# Tuning a nanobody against a HEPN domain-containing protein

The target is a HEPN domain-containing protein from Betaproteobacteria.

Target sequence: MDEQPIETSQLAALETYFEDRLQEAVDALAGSGESFLSRFLRDSLAHDLKTFHTPSTDRVRPMFLKYLGRDITEGWRWNQMEPAQARAELNALARKRGSIAHRAGRPATGSATKHAVSRDDLRRHLHFIRQLVLATDAMLAE

Starting nanobody, numbered sequentially along the chain: QVQLVESGGGLVQAGGSLRLSCAASGSTSTIYSMGWYRQAPGKQRELVAAIFWTGSTNYADSVKGRFTLSRDNAKNTVYLQMNSLKPEDTAVYYCNVDAFDDYWGQGTQVTVSS

Here is the predicted structure of the unmutated complex.
Amino acid sequence: MDEQPIETSQLAALETYFEDRLQEAVDALAGSGESFLSRFLRDSLAHDLKTFHTPSTDRVRPMFLKYLGRDITEGWRWNQMEPAQARAELNALARKRGSIAHRAGRPATGSATKHAVSRDDLRRHLHFIRQLVLATDAMLAE
Amino acid sequence: QVQLVESGGGLVQAGGSLRLSCAASGSTSTIYSMGWYRQAPGKQRELVAAIFWTGSTNYADSVKGRFTLSRDNAKNTVYLQMNSLKPEDTAVYYCNVDAFDDYWGQGTQVTVSS
Repeated sequence: MDEQPIETSQLAALETYFEDRLQEAVDALAGSGESFLSRFLRDSLAHDLKTFHTPSTDRVRPMFLKYLGRDITEGWRWNQMEPAQARAELNALARKRGSIAHRAGRPATGSATKHAVSRDDLRRHLHFIRQLVLATDAMLAE
Repeated sequence: QVQLVESGGGLVQAGGSLRLSCAASGSTSTIYSMGWYRQAPGKQRELVAAIFWTGSTNYADSVKGRFTLSRDNAKNTVYLQMNSLKPEDTAVYYCNVDAFDDYWGQGTQVTVSS
């Protein structure tokens, strides 16, 4: 448990965040009823979420467009950050997770493998994810 | 805590050049980006240029091709080279550092005479 890379946990938390926001939006649209349309909408999201493993911009943007009709990435702006840069940074972070997961799938023989992500890099990733979440929350509250 | 020291402002004729610098000290290990804003009298503060920890840069459209932002990581210092200056570039220029908290310099005056 304690041996998983910290950036994998950060991206997993971000994945859960987006899933929860999509589920909340679908629940609001479908209402509390059990109509065919409500069940169809919930089943559609459940199916789509099965392949929503990596919270890259290329995965997140289409999902929010499909279910909320909104490009949430247009709100990814804070301080010196602009949406195009934020989209690129999320994709770069998601690619890094994939690379780390492949290397960490099997422990090296004779030692516990340490990943080459510095403590400063993890703090920078946390800062980015926090700001991304705050900007997405602000966008969704409109 | 991050402390910022700005330098390099002043008076210059149109078409001239200036180089601003901003040195960060203190708890600099989590700096995500460094950059410059400017504010002319009666106007809103606007982003001029920023450089991210990845090396990526962002520039306002009004300065592209004339201003260049660079960073010396060993000194935690950014430099704004301002070429082909216009009277419209006259403003107080503020260094800004984005980390967990937002840090601002005191500002340095740039005045471009016609």

All structures and binding changes here are computed predictions, not measurements.

## 1. D102->N

Here's my read on D102->N: probably a gain in predicted affinity. The aspartate in CDR3 only grazes target N79, whereas asparagine hydrogen-bonds to it, plausibly because an amide can donate as well as accept. Target E89 also switches its hydrogen bond from binder T54 to Y32. This variant becomes the current lead.

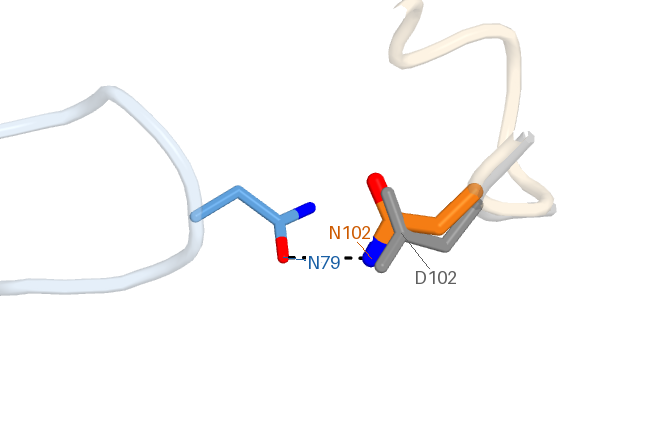
D102->N is shown beside target N79, with the old side chain gray, the new one orange and the target blue. Only one of the repeated predictions is pictured each time, with dashes for its possible hydrogen bonds; the description keeps to bonds found in a majority of the models.

## 2. Y32->F

Y32->F leaves the nanobody a much weaker predicted binder. This CDR1 ring still rests against target M81, H127 and F128, but it loses its packing with R124 and, lacking a hydroxyl, its hydrogen bond to E89. Binder T54 picks up that bond, apparently without making up for the tyrosine. The current lead keeps Y32.

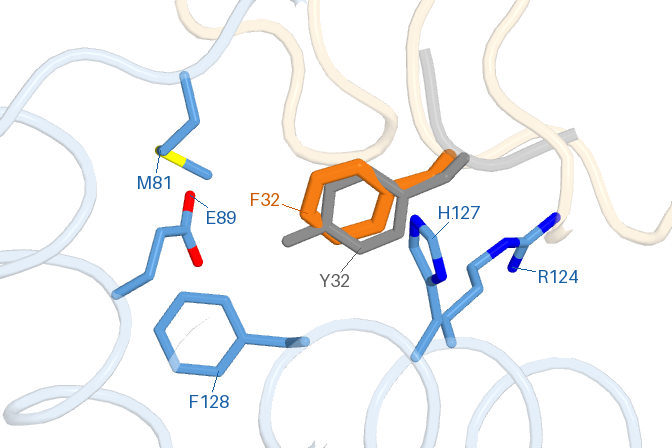
Y32->F is shown among target M81, E89, R124, H127 and F128.

## 3. S29->N/M34->A

The thing to know about S29->N/M34->A is that it is predicted to strengthen the interaction. Both changes lie in CDR1. Binder N29 keeps the backbone hydrogen bond to target R124 and, reaching farther than serine, adds one to D120. Binder residue 34 only brushes target Q80 either way. The new bond is a plausible explanation, though the changes are not separated here. Both enter the current lead.

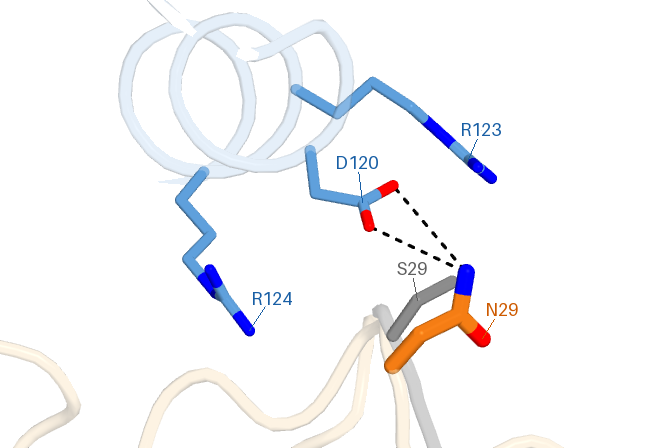
S29->N is shown with target D120, R123 and R124.

## 4. A34->M/F52->R

In this binder, A34->M/F52->R boosts predicted binding. The restored methionine makes a backbone hydrogen bond to target Q80, which alanine hardly contacts. In CDR2, arginine preserves phenylalanine's packing against target M81 and Q85, but trades packing on Q80 for a hydrogen bond to its backbone. A long chain with a polar tip seems suited to this mixed surface, although either change could contribute. Both are carried forward.

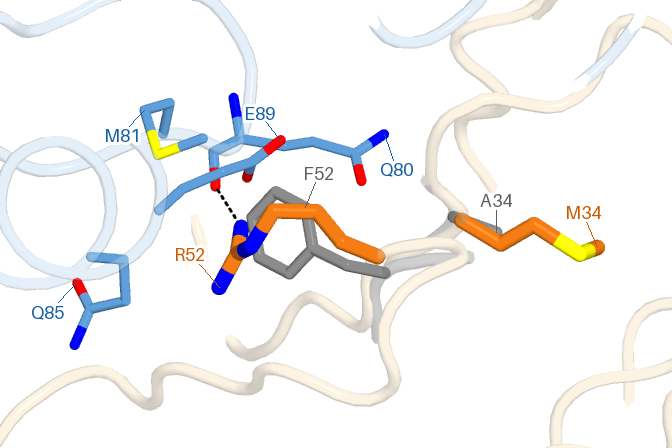
A34->M/F52->R is shown with target Q80, M81, Q85 and E89.

## 5. S56->I/N58->T

When S56->I/N58->T is introduced, the modelled complex is weaker. In CDR2, isoleucine gives up serine's faint contact with target Q85, while threonine packs there as asparagine does. Binder R52 gains a salt bridge to target E89 but loses its Q80 backbone bond and Q85 packing, so the two branched side chains may unsettle their neighbor. Neither change is kept.

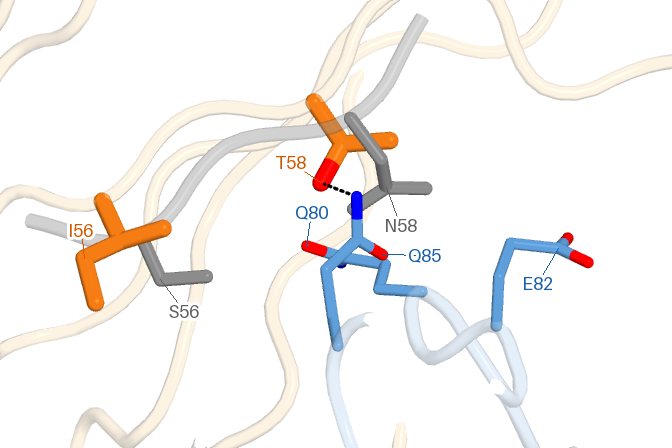
S56->I/N58->T is shown near target Q80, E82 and Q85.

## 6. N96->S/V97->T

My read on N96->S/V97->T: probably a large loss in predicted affinity. In CDR3, the N96 side chain hydrogen-bonds to target N79 and Q80, whereas the shorter serine retains only a backbone bond to Q80. Binder T97 replaces valine's marginal contact with a backbone bond to target N79, and binder F100 comes away from target R123 and R124. Losing the amide may outweigh the new bond. The current lead stands.

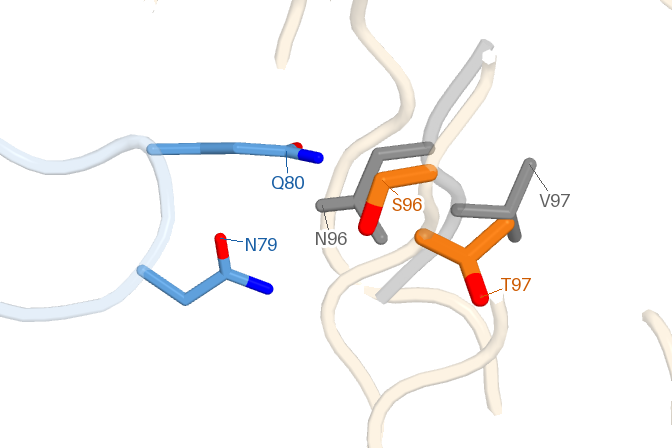
N96->S/V97->T is shown with target N79 and Q80.

## 7. I31->T

I31->T leaves the nanobody a weaker binder in the prediction. Either residue at this CDR1 position bonds to target R124 through its backbone, so the direct contacts do not explain the loss. Nearby, binder N29 stops packing against target D120, which may reflect a shift in the loop. Isoleucine stays.

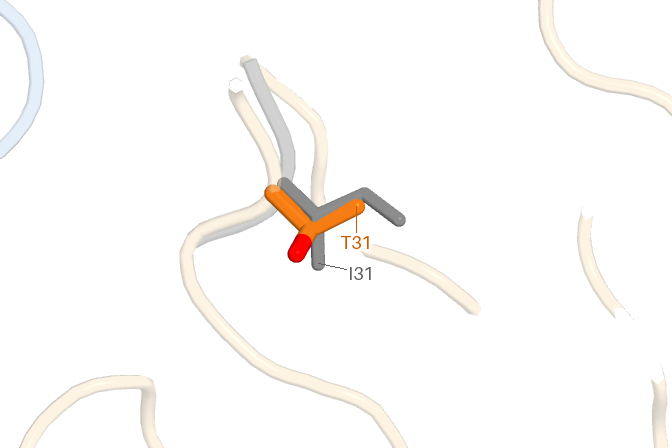
I31->T is shown with no target residue close enough to draw.

## 8. R52->F/F100->G

The thing to know about R52->F/F100->G is that it greatly weakens the modelled interaction. F100 in CDR3 lies against target R123, R124 and H127, while glycine, with no side chain, merely skims H127. Reverting binder R52 also exchanges the bond to target Q80's backbone for packing. Losing the broad CDR3 ring is a likely cost, but both changes may matter. The variant is dropped.

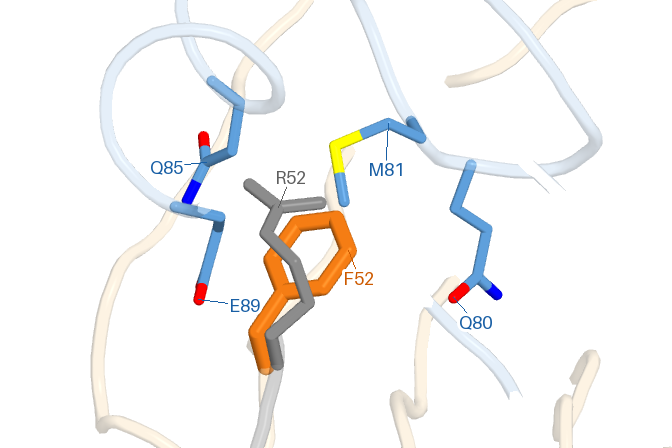
R52->F is shown with target Q80, M81, Q85 and E89.

## 9. S33->T/A50->Y

In this binder, S33->T/A50->Y sharply reduces predicted binding. In the current lead, S33 in CDR1 hydrogen-bonds to target Q80, and A50 in CDR2 packs against it. The variant cannot be placed reliably on the target, so its contacts are unknown. Larger side chains may crowd the space that receives Q80. Both small residues are retained.

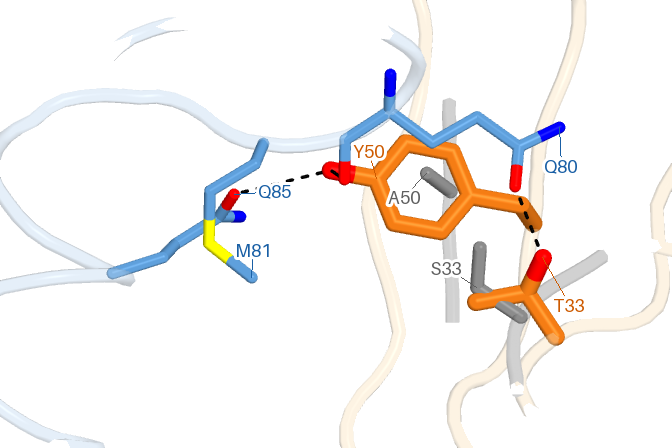
S33->T/A50->Y is shown near target Q80, M81 and Q85.

## 10. W53->F/F100->L

When W53->F/F100->L is introduced, the complex is predicted to be far weaker. In CDR2, phenylalanine meets the same target residues as tryptophan: D121, R124 and H125. Leucine in CDR3 holds none of the old ring's contacts, and binder Y32 loses its bond to target E89. Hydrophobicity alone may be insufficient at binder position 100, though the smaller ring at 53 could also cost something. Neither change is adopted.

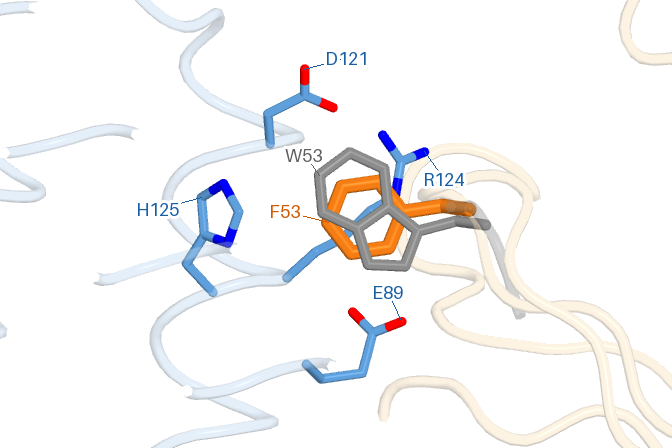
W53->F is shown with target E89, D121, R124 and H125.

## 11. F100->E

Here's my read on F100->E: probably a loss in computed affinity. An acid might seem a good match for target R123 and R124, yet glutamate only grazes R123 and gives up the ring's packing. Binder Y32 also loses hold of target E89 and F128. This single change suggests that the patch prefers a flat ring, which can lie against arginine and histidine side chains. F100 stays.

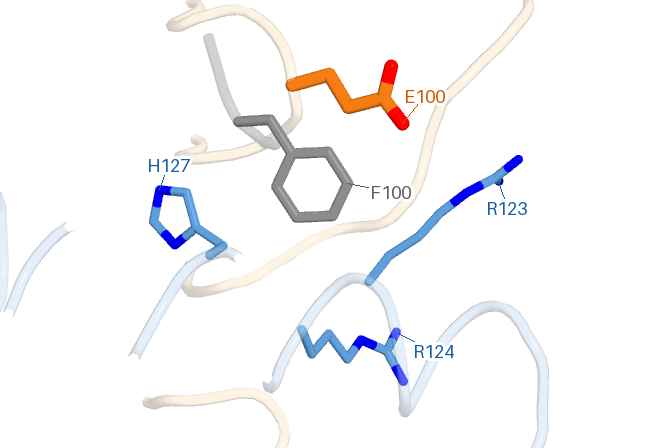
F100->E is shown with target R123, R124 and H127.

## 12. N29->Y/Y32->K

N29->Y/Y32->K is expected to leave the nanobody a much weaker binder. The changes remove the amide that bonds to target D120 and the ring that packs against R124, H127 and F128. No dependable binding geometry emerges, so any explanation is tentative: tyrosine may be too bulky, and lysine would bring positive charge near target R124. The current lead is unchanged.

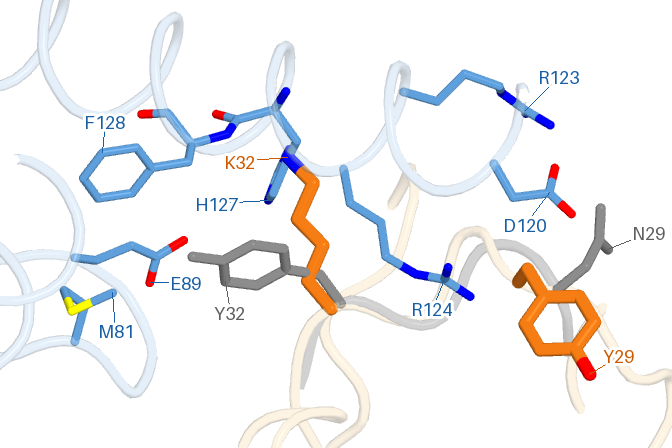
N29->Y/Y32->K is laid onto the earlier design's pose, near target residues including E89, D120, R124, H127 and F128.

## 13. R52->F/F100->E

The thing to know about R52->F/F100->E is that it severely weakens the predicted interaction. Binder E100 forms a salt bridge with target R123 in place of the ring's packing, while binder F52 cannot make arginine's bond to the target Q80 backbone. The loss exceeds that of F100->E alone, suggesting that R52 contributes, at least in this background. Both changes are discarded.

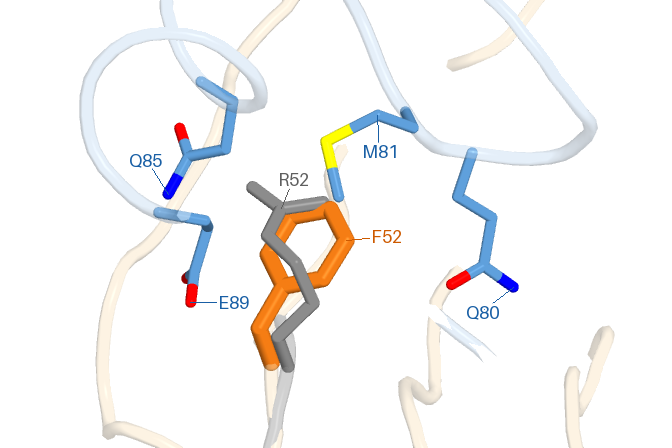
R52->F is shown beside target Q80, M81, Q85 and E89.

## 14. N29->Q/F100->N

In this binder, N29->Q/F100->N reduces expected binding. Neither new residue keeps a stable contact, so the old interactions with target D120, R123, R124 and H127 disappear from these positions. Glutamine may be too long for asparagine's place, and a small amide offers less surface than a ring. Binder T30 gains contacts with target D120, R123 and R124, perhaps cushioning the loss. The variant is set aside.

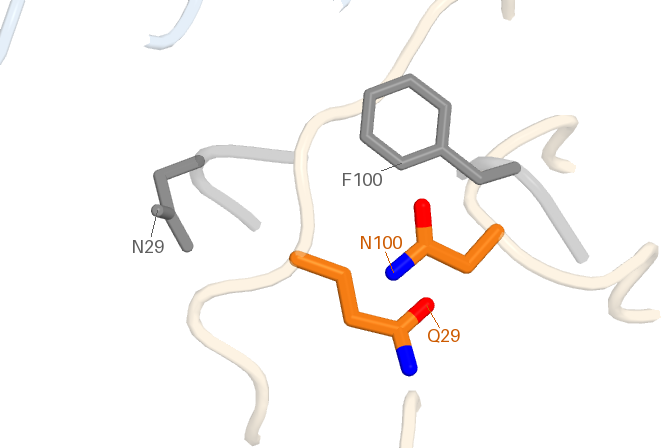
N29->Q/F100->N is shown with the old binder laid onto the new pose and no target residue close enough to draw.

## 15. I31->L/F100->P

When I31->L/F100->P is introduced, the modelled complex is much weaker. Leucine preserves the backbone bond to target R124, but proline loses all of phenylalanine's packing, and binder Y32 lets go of target E89 and F128. Proline's restricted backbone may also reshape CDR3, although a cost from leucine cannot be excluded. The current lead stands.

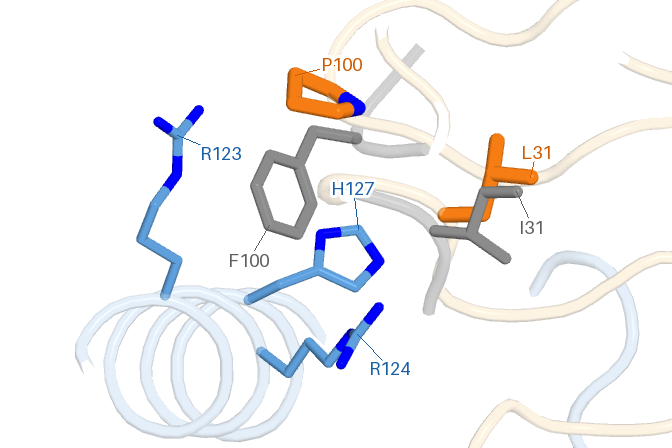
I31->L/F100->P is shown with target R123, R124 and H127.

## 16. Y32->E

My read on Y32->E: probably a large drop in predicted affinity. Glutamate still packs against target R124 and H127, and even hydrogen-bonds to H127, but loses E89 and F128. Binder D98 also parts from target H127. An acid near target E89 may be unfavorable. Together with Y32->F, this suggests that the site wants both ring and hydroxyl. Tyrosine stays.

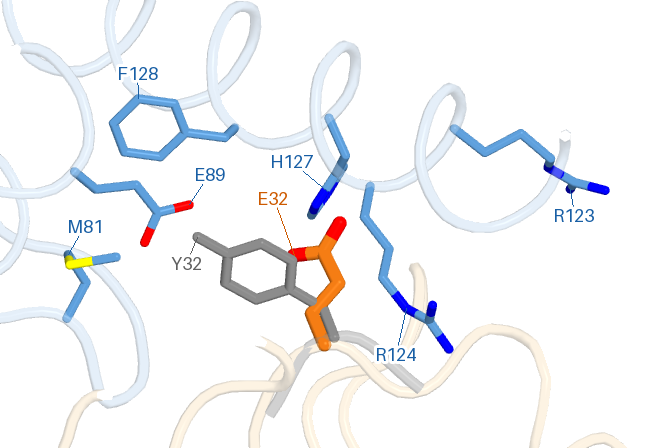
Y32->E is shown among target M81, E89, R123, R124, H127 and F128.

## 17. N29->Y

N29->Y leaves the nanobody a far weaker predicted binder. Tyrosine only brushes target D120 and R124, losing asparagine's hydrogen bonds to both, and binder F100 stops packing against target R124. The large ring probably fits poorly where a compact amide sits. This change is thus costly even without Y32->K, and it is not kept.

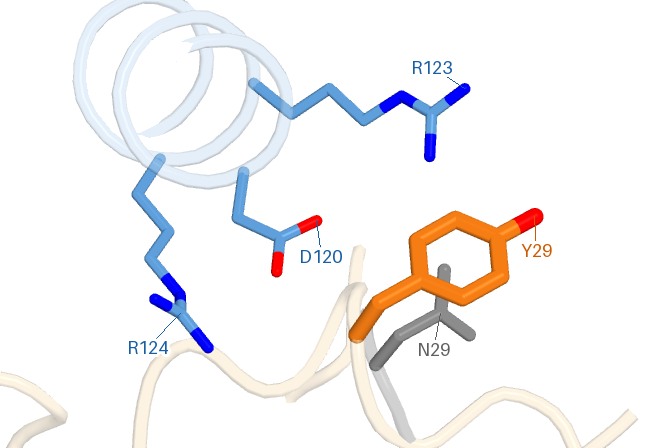
N29->Y is shown with target D120, R123 and R124.

## What this target wants from a binder

The best design is variant 4, which carries S29->N/F52->R/D102->N relative to the start. It is predicted to bind far better than the starting nanobody, with a confidently modelled interface.

Final sequence: QVQLVESGGGLVQAGGSLRLSCAASGSTNTIYSMGWYRQAPGKQRELVAAIRWTGSTNYADSVKGRFTLSRDNAKNTVYLQMNSLKPEDTAVYYCNVDAFDNYWGQGTQVTVSS

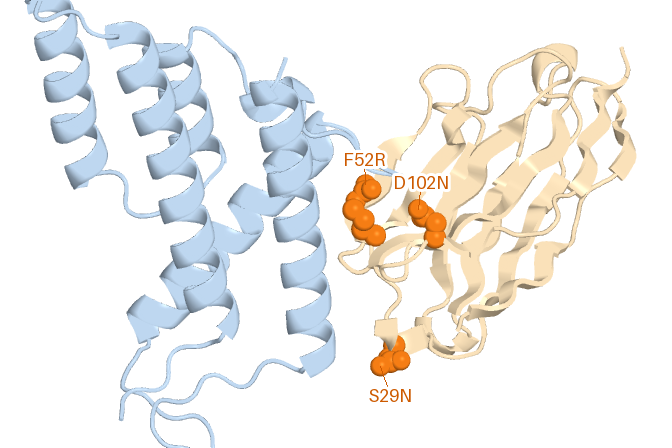
The final complex is shown with the target pale blue, the binder pale orange and the side chains of S29->N/F52->R/D102->N as orange spheres.

At the target's N79–M81 loop, the predictions favor hydrogen-bonding partners. Binder S33, framework Y37, N96, N102 and the M34 backbone supply them, along with R52, which also packs against target M81 and Q85. Binder L47 and A50 rest against target Q80.

Along the target's D120–F128 helix, they favor aromatic packing: tyrosine at binder position 32, whose hydroxyl reaches target E89, and phenylalanine at 100. Binder W53 also packs here, though it is never changed alone. Compact N29 suits target D120, and binder position 31 fares better with isoleucine than threonine.

The predictions argue against replacing the binder's rings at 32 and 100, even with acids that appear to complement the target's arginines, and against bulk at 29. On the less direct evidence of paired changes, they also discourage enlarging S33 and A50, shortening N96, or placing branched residues at 56 and 58.